# Design review: a nanobody against small ubiquitin-related modifier

The starting design was a 117-residue nanobody with no well-defined modelled position on its target, small ubiquitin-related modifier (SUMO). All structures and binding changes described here were computed predictions, not experimental observations.

Target sequence: MGDDNAPKEKNNEPINLTVHGQDGSVIHFKIKRTTPFKKLMNAYCQRLGLTLSNVRFTCDGEHVQYEDTPESLDLHDNDTIEVFQTQTGGI

Starting design: QLQLVESGGGLVQAGGSLRLSCTASGSITGAGWFRQGPGKEREFVAYINLVGGSTYYADSVKGRFTISRDNAKNTLYLQMNSLKSEDTAVYYCAAEDADNPDTDMVWGKGTRVTVSS

This is the structural model for those sequences.
Amino acid sequence: MGDDNAPKEKNNEPINLTVHGQDGSVIHFKIKRTTPFKKLMNAYCQRLGLTLSNVRFTCDGEHVQYEDTPESLDLHDNDTIEVFQTQTGGI
Amino acid sequence: QLQLVESGGGLVQAGGSLRLSCTASGSITGAGWFRQGPGKEREFVAYINLVGGSTYYADSVKGRFTISRDNAKNTLYLQMNSLKSEDTAVYYCAAEDADNPDTDMVWGKGTRVTVSS
Repeated sequence: MGDDNAPKEKNNEPINLTVHGQDGSVIHFKIKRTTPFKKLMNAYCQRLGLTLSNVRFTCDGEHVQYEDTPESLDLHDNDTIEVFQTQTGGI
Repeated sequence: QLQLVESGGGLVQAGGSLRLSCTASGSITGAGWFRQGPGKEREFVAYINLVGGSTYYADSVKGRFTISRDNAKNTLYLQMNSLKSEDTAVYYCAAEDADNPDTDMVWGKGTRVTVSS
């Protein structure tokens, strides 16, 4: 779609991301390329009753930061994010 | 637009059982139950991923509550057993819209559950 165009507007077209848990669970998100991953991370944890500090999100093995966006990580439609339990000892 | 309708709330004595229902007006890929007690923040109760059927529970309800679904009726259930006074809350159903999966779930209006001594 029009990749030779320089749109005046942001890349607002949503992309589908798949979030994979260690337990084999899969949660689908459709977010804008400019949406901070803070929103996705919080939503994932809220849906599964997880505590954000106890999990780590990665994409291709790289840590996903709160302020990252699909655009900043150069993610494409149907890309995968993986979620791991951290051993923080945050008892 | 996806809409969720909860039912089944009411007054029940401690130790009793109650089953909540949540009927969805459209296709969903996952859904859960959340609750808000008097003067408290809303908290997670249970979730079911309708793709694959994985279930998740808050520690406070494990072994007492069971989330389940009836795909033919597009309805999910929360079976609540061994109810305690601290289970008193407004219970909300929330679901992921299969046609528009985003970070926000769709929420029902809630059904009130009161557990008396």

Residues are numbered sequentially along each chain, not by an antibody scheme.

## N100R

Binder Asn100, in the third binding loop (CDR3), had no assignable contacts. After N100R, the binder was predicted to hold the target more loosely than the starting design did. Its placement stayed uncertain, so no contact explained the loss.

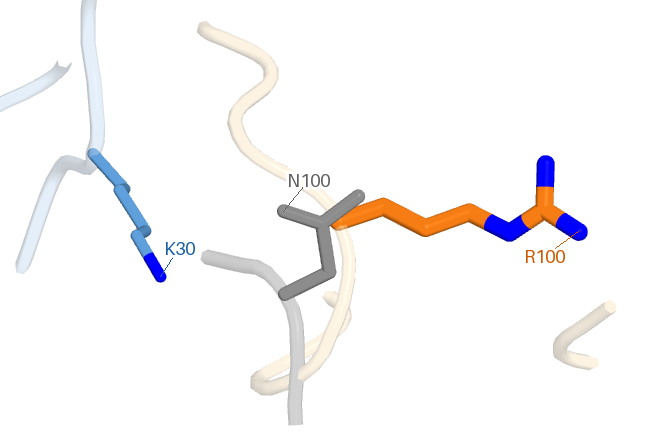
N100R near target Lys30, with the old side chain gray, the new one orange and target residues blue. Each close-up shows one of several predicted models, with close polar atoms joined by dashes; the text follows the consensus of the predictions, so the two can differ.

## Y56S + P101Y + T103W + M105E

This mutant shortened binder Tyr56 and put two aromatics and an acid into CDR3, all at positions without known partners. The predicted effect was a looser hold than the start's. The added aromatic surface brought no settled binding mode.

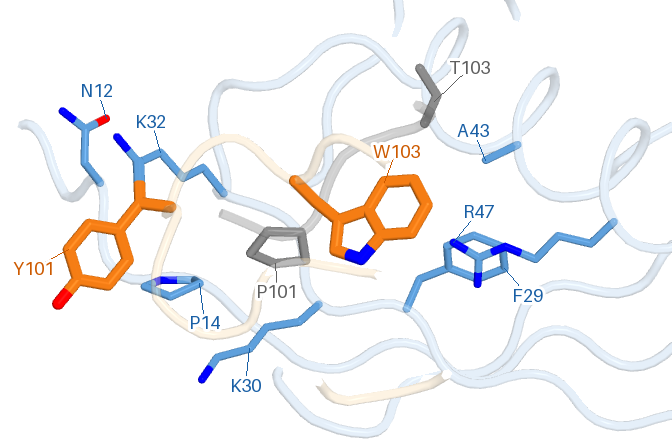
T103W and P101Y, superposed, with target Asn12, Pro14, Phe29, Lys30, Lys32, Ala43 and Arg47.

## T103Y

Binder Thr103, whose contacts were undefined, became a much larger tyrosine. Relative to the start, T103Y made a poorer predicted binder. It too could not be placed reliably.

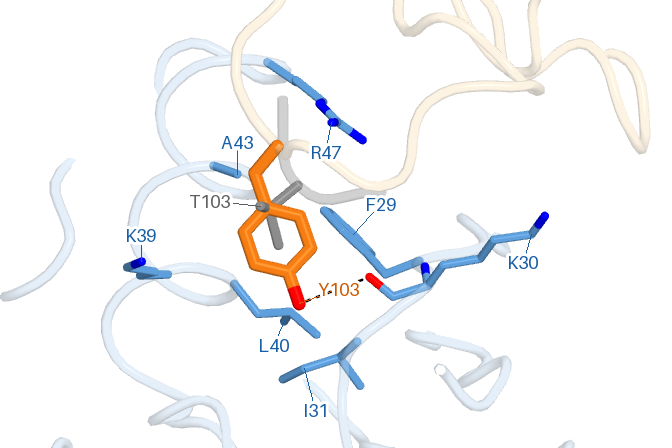
T103Y with target Phe29, Lys30, Ile31, Lys39, Leu40, Ala43 and Arg47.

## Y47L + N100T

Binder Tyr47 became leucine and Asn100 threonine; neither had an established partner. This mutant was a weaker computed hit than the start. Its position remained unresolved, leaving the cause open.

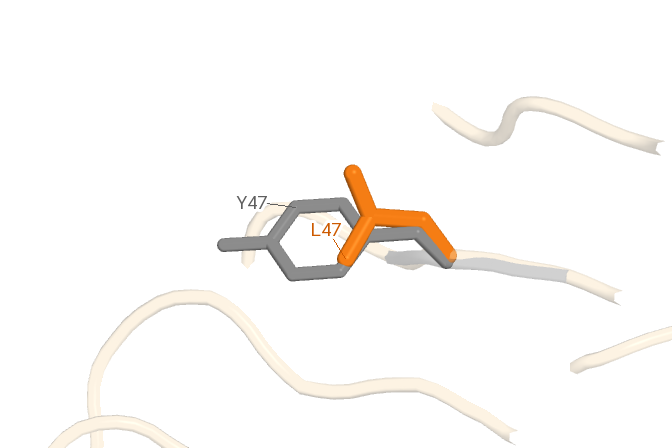
Y47L, superposed, with no target residue near enough to draw.

## N49D + N100W + P101M + M105D

Acids replaced binder Asn49 and Met105, and large hydrophobic residues replaced Asn100 and Pro101, again without known prior contacts. Predicted recognition was about the same as for the start. No clear pose emerged, and the starting design was kept.

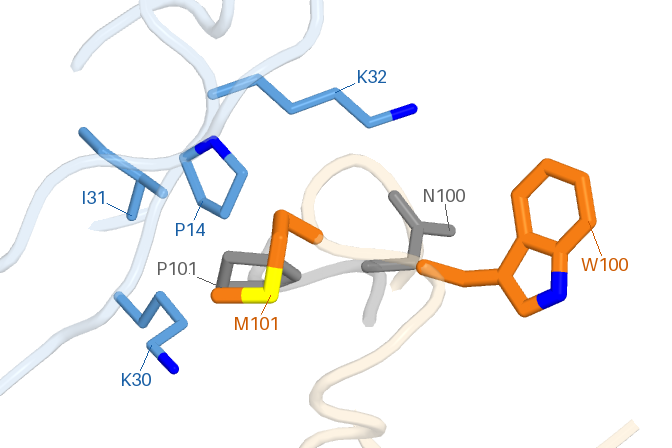
P101M and N100W, superposed, with target Pro14, Lys30, Ile31 and Lys32.

## N49D

Binder Asn49, in the second binding loop (CDR2) and without defined contacts, was changed alone. After N49D, the binder was predicted to hold on far more tightly, and it became the best design so far.

A definite pose appeared. Asp49 lay against target Ile27 and His28, on a strand, and hydrogen-bonded to both the backbone and side chain of His28. A carboxylate accepts hydrogen bonds more strongly than an amide, which probably anchored the loop. The previous mutant's other mutations had apparently cancelled this benefit.

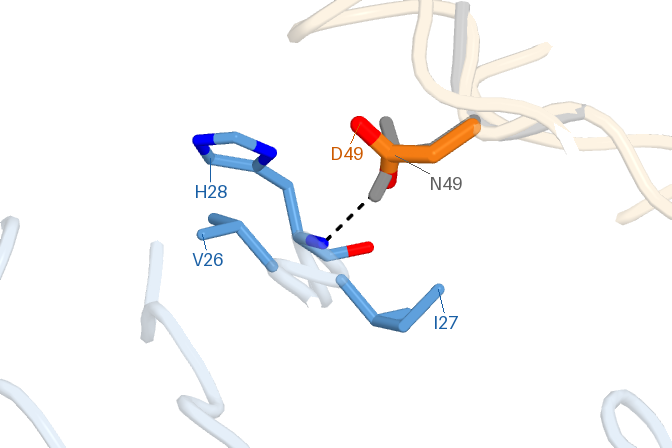
N49D, superposed, with target Val26, Ile27 and His28.

## D49Y + D102S

Binder Asp49 had bonded to target His28, while Asp102 had hydrogen-bonded to target Lys32, Thr35 and Lys39. Replacing them with tyrosine and serine gave a far looser predicted hold than the best design so far. The defined pose disappeared, plausibly because two polar anchors went at once, though their shares could not be separated.

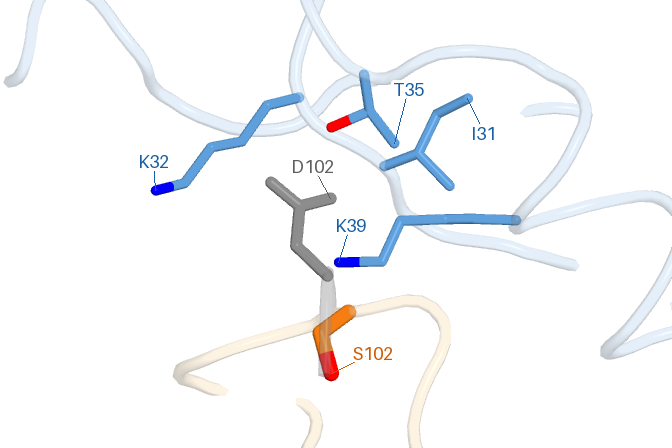
D102S, superposed, with target Ile31, Lys32, Thr35 and Lys39.

## S54T + M105W

Binder Ser54 had grazed target Val26, and Met105 had rested on Gln46 and Arg47 of the target helix. Enlarging both made a poorer predicted binder.

Trp105 reached the same partners, and Thr54 only brushed target Ser25 and Val26. Binder Pro101 gained contact with target Lys32, but binder Tyr47 lost its hydrogen bond to Arg47. The bulk may have disturbed the helix contact while adding little.

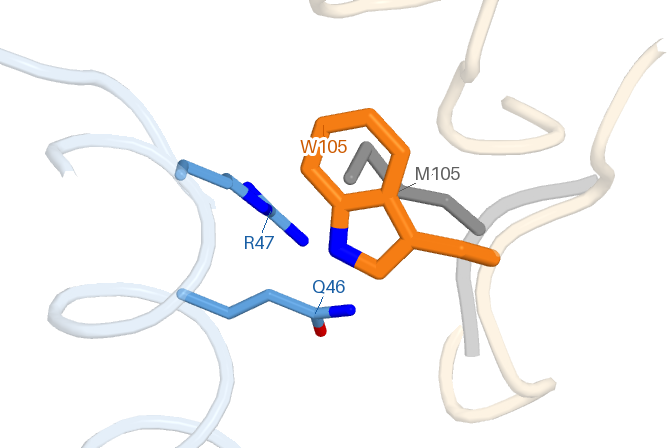
M105W with target Gln46 and Arg47.

## D49N + V51G

Binder Asp49 and Val51 had both contacted target His28. With the amide restored and the valine side chain removed, the mutant was a far weaker computed hit. It no longer had a reliable pose, consistent with a need for Asp49, although glycine's flexibility may have contributed.

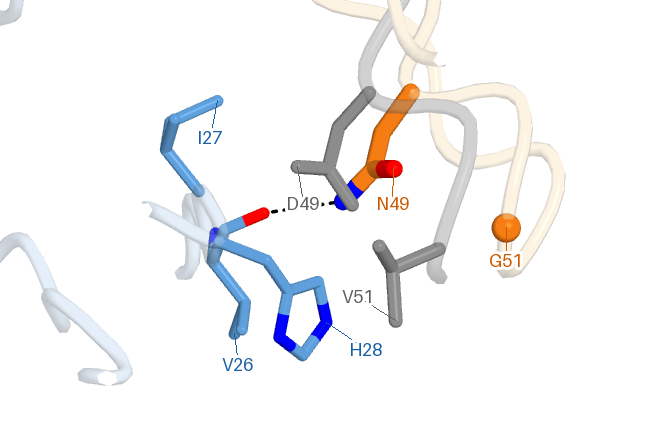
D49N and V51G with target Val26, Ile27 and His28.

## G52V + T103V

Binder Gly52 had only skimmed target His28, and Thr103 target Lys39. With valine at both positions, predicted recognition was better, and both mutations were carried forward.

Val52 met target Val26. Val103 nestled among target Phe29, Ile31, Lys39 and Leu40, its backbone bonding to Arg47 and the Lys30 backbone. Binder Ser54 gained a bond to the Val26 backbone, while Asp49 lost one to the His28 side chain. Compact nonpolar groups probably suited these partly hydrophobic surfaces, but neither valine was tested alone.

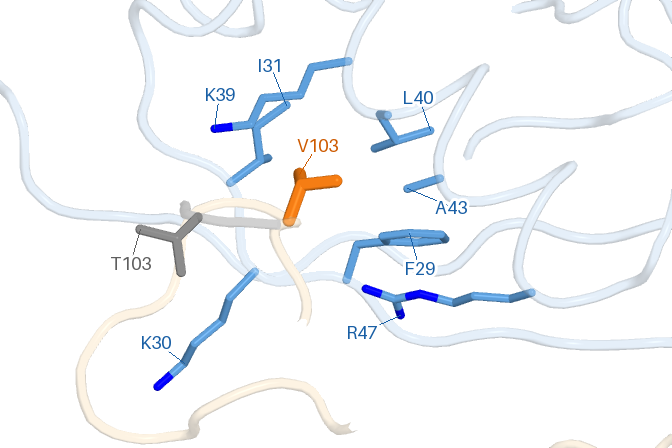
T103V, superposed, with target Phe29, Lys30, Ile31, Lys39, Leu40, Ala43 and Arg47.

## V51I + E96D + N100R + P101G

Binder Val51 had touched target His28, Glu96 had bonded to target Lys30 and Arg47, and Pro101 had leaned on target Pro14 and Lys30. Binder Asn100 had no steady partner. After these mutations, the binder was predicted to hold on more tightly and became the best design so far.

Ile51 kept the His28 contact and Asp96 the Arg47 salt bridge, while Arg100 merely brushed Lys30. Gly101 bonded backbone to backbone with target Lys32. Binder Ala98 gained a bond to Lys30 and Asp49 regained its His28 side-chain bond, although Tyr47, Ser54 and Asp102 lost hydrogen bonds. CDR3 may have settled better along the strand, but no single mutation could be credited.

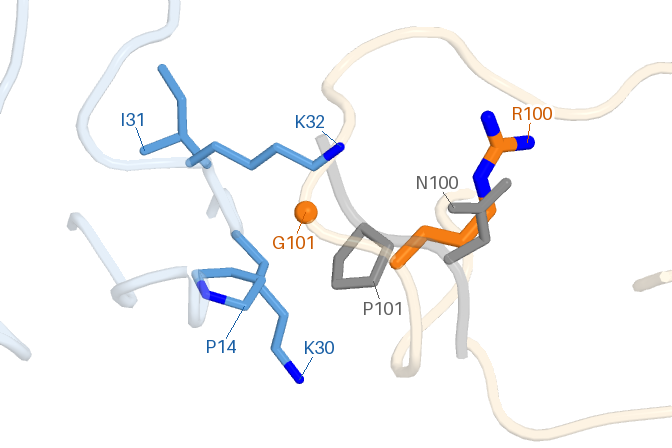
P101G and N100R with target Pro14, Lys30, Ile31 and Lys32.

## Y56H + G101A

Binder Tyr56 had covered target Ser25, Ile27 and Leu48 and bonded to the Val26 backbone; Gly101 had bonded to target Lys32. The predicted effect of histidine and alanine was a tighter hold, and both were carried forward.

His56 touched only Leu48, but binder Asp49 and Ser54 now lay against Val26, with Ser54 bonding to its backbone again. Ala101 contacted target Pro14, Lys30 and Ile31. The smaller ring may have let CDR2 approach while the methyl added packing. Together they apparently outweighed the loss of binder Asp102's salt bridge to target Lys39 and some Val103 contacts.

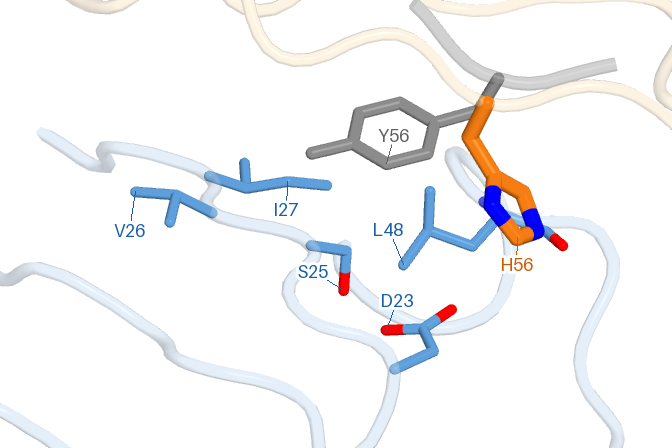
Y56H with target Asp23, Ser25, Val26, Ile27 and Leu48.

## D49N + R100N

Binder Asp49 had spanned target Val26 to His28, whereas Arg100 had hardly reached target Lys30. Returning both to asparagine made a poorer predicted binder.

Asn49 still bonded to His28, but its bond to the target backbone moved to Val26, and binder Val52 and Ser54 lost strand interactions. Asn100 remained peripheral, so position 49 was the likelier cause.

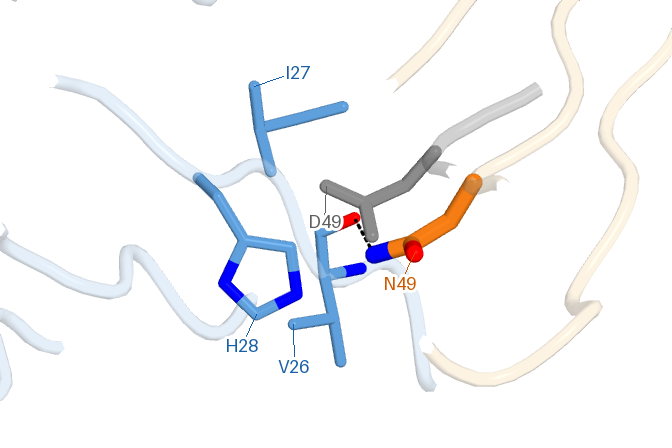
D49N with target Val26, Ile27 and His28.

## D96E + R100W

Binder Asp96 had paired with target Arg47, and Arg100 had grazed target Lys30. The mutant with glutamate and tryptophan was a weaker computed hit.

Glu96 kept the salt bridge and added bonds to target His28 and Lys30, while Trp100 found no lasting partner. Despite gains elsewhere, binder Asp49 lost its His28 side-chain bond and Val52 its His28 contact. The longer acid may have competed with CDR2 for that histidine.

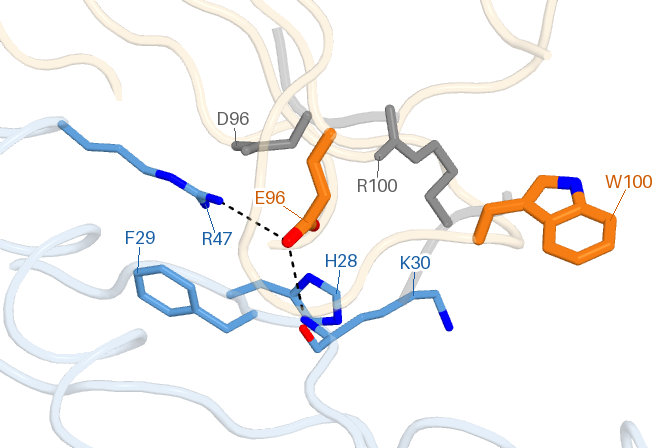
D96E and R100W with target His28, Phe29, Lys30 and Arg47.

## V103Y

Binder Val103 had sat against Lys39 and Ala43 of the target helix, its backbone bonding to Arg47. In the V103Y mutant, predicted recognition was far poorer.

Tyr103 additionally reached target Phe29, Lys30 and Leu40, yet binder Asp49 and Val52 lost interactions with the strand at Val26 and His28. The ring probably shifted the binder, gaining local contact at the expense of the CDR2 anchor.

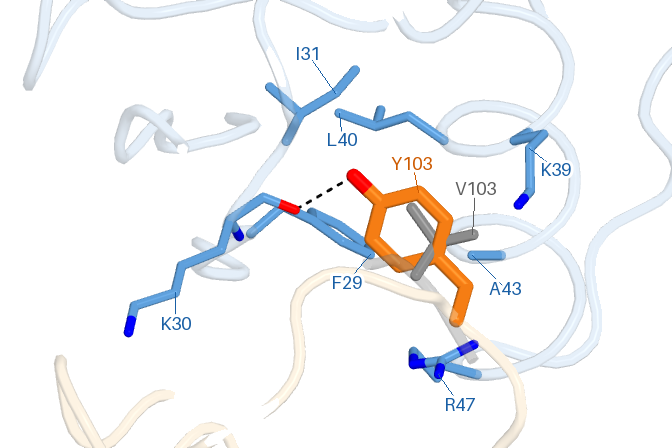
V103Y with target Phe29, Lys30, Ile31, Lys39, Leu40, Ala43 and Arg47.

## I51Y + V52A + S54A + D96F

Binder Ile51, Val52 and Ser54 had together covered target Val26 and His28, and Asp96 had paired with target Arg47. After these mutations, the binder was predicted to hold on far more loosely. It could no longer be placed reliably, perhaps because strand packing and the salt bridge were disrupted together.

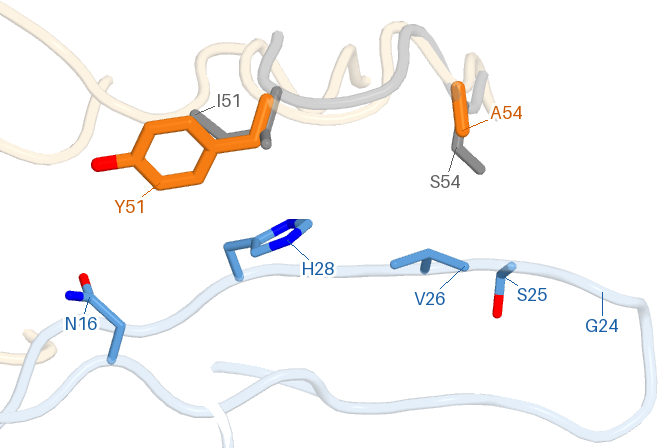
S54A and I51Y with target Asn16, Gly24, Ser25, Val26 and His28.

## The resulting design

The best design overall carried N49D + V51I + G52V + Y56H + E96D + N100R + P101A + T103V. It was predicted to bind far better than the start, through a confidently modelled interface.

Final sequence: QLQLVESGGGLVQAGGSLRLSCTASGSITGAGWFRQGPGKEREFVAYIDLIVGSTHYADSVKGRFTISRDNAKNTLYLQMNSLKSEDTAVYYCAADDADRADVDMVWGKGTRVTVSS

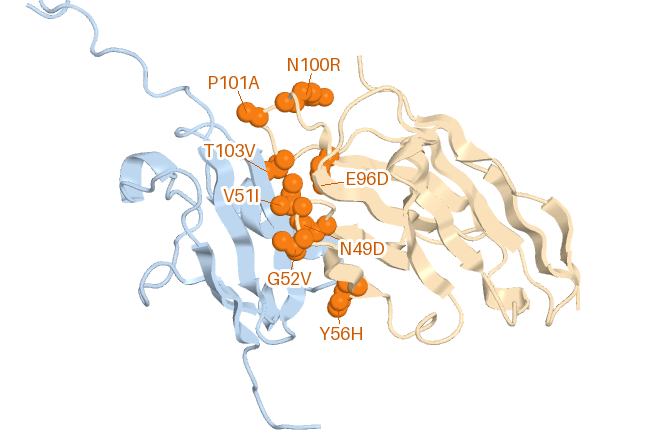
The final complex, with the target pale blue, the binder pale orange and side chains that differ from the start as orange spheres.

## What this target wants

The predictions favored a binder gripping both the target's Val26 to Ile31 strand and the neighboring helix. The clearest preferences, each isolated by a single mutation, were aspartate over asparagine at binder position 49, facing target His28, and compact valine over tyrosine at 103, facing the helix.

Combined mutations supported branched aliphatic residues at binder positions 51 and 52, serine at 54, histidine at 56, alanine at 101 and a short acid at 96 for target Arg47. The backbones of binder Ala98 and Asp102 held target Lys30, while binder Phe44, Tyr47 and Met105 surrounded Arg47. Binder position 100 made little direct contact.

The predictions argued against replacing Asp49 or adding large aromatics to CDR3, which never appeared in an improved design. Extra contacts did not pay when they came with a weakened CDR2 grip on the strand.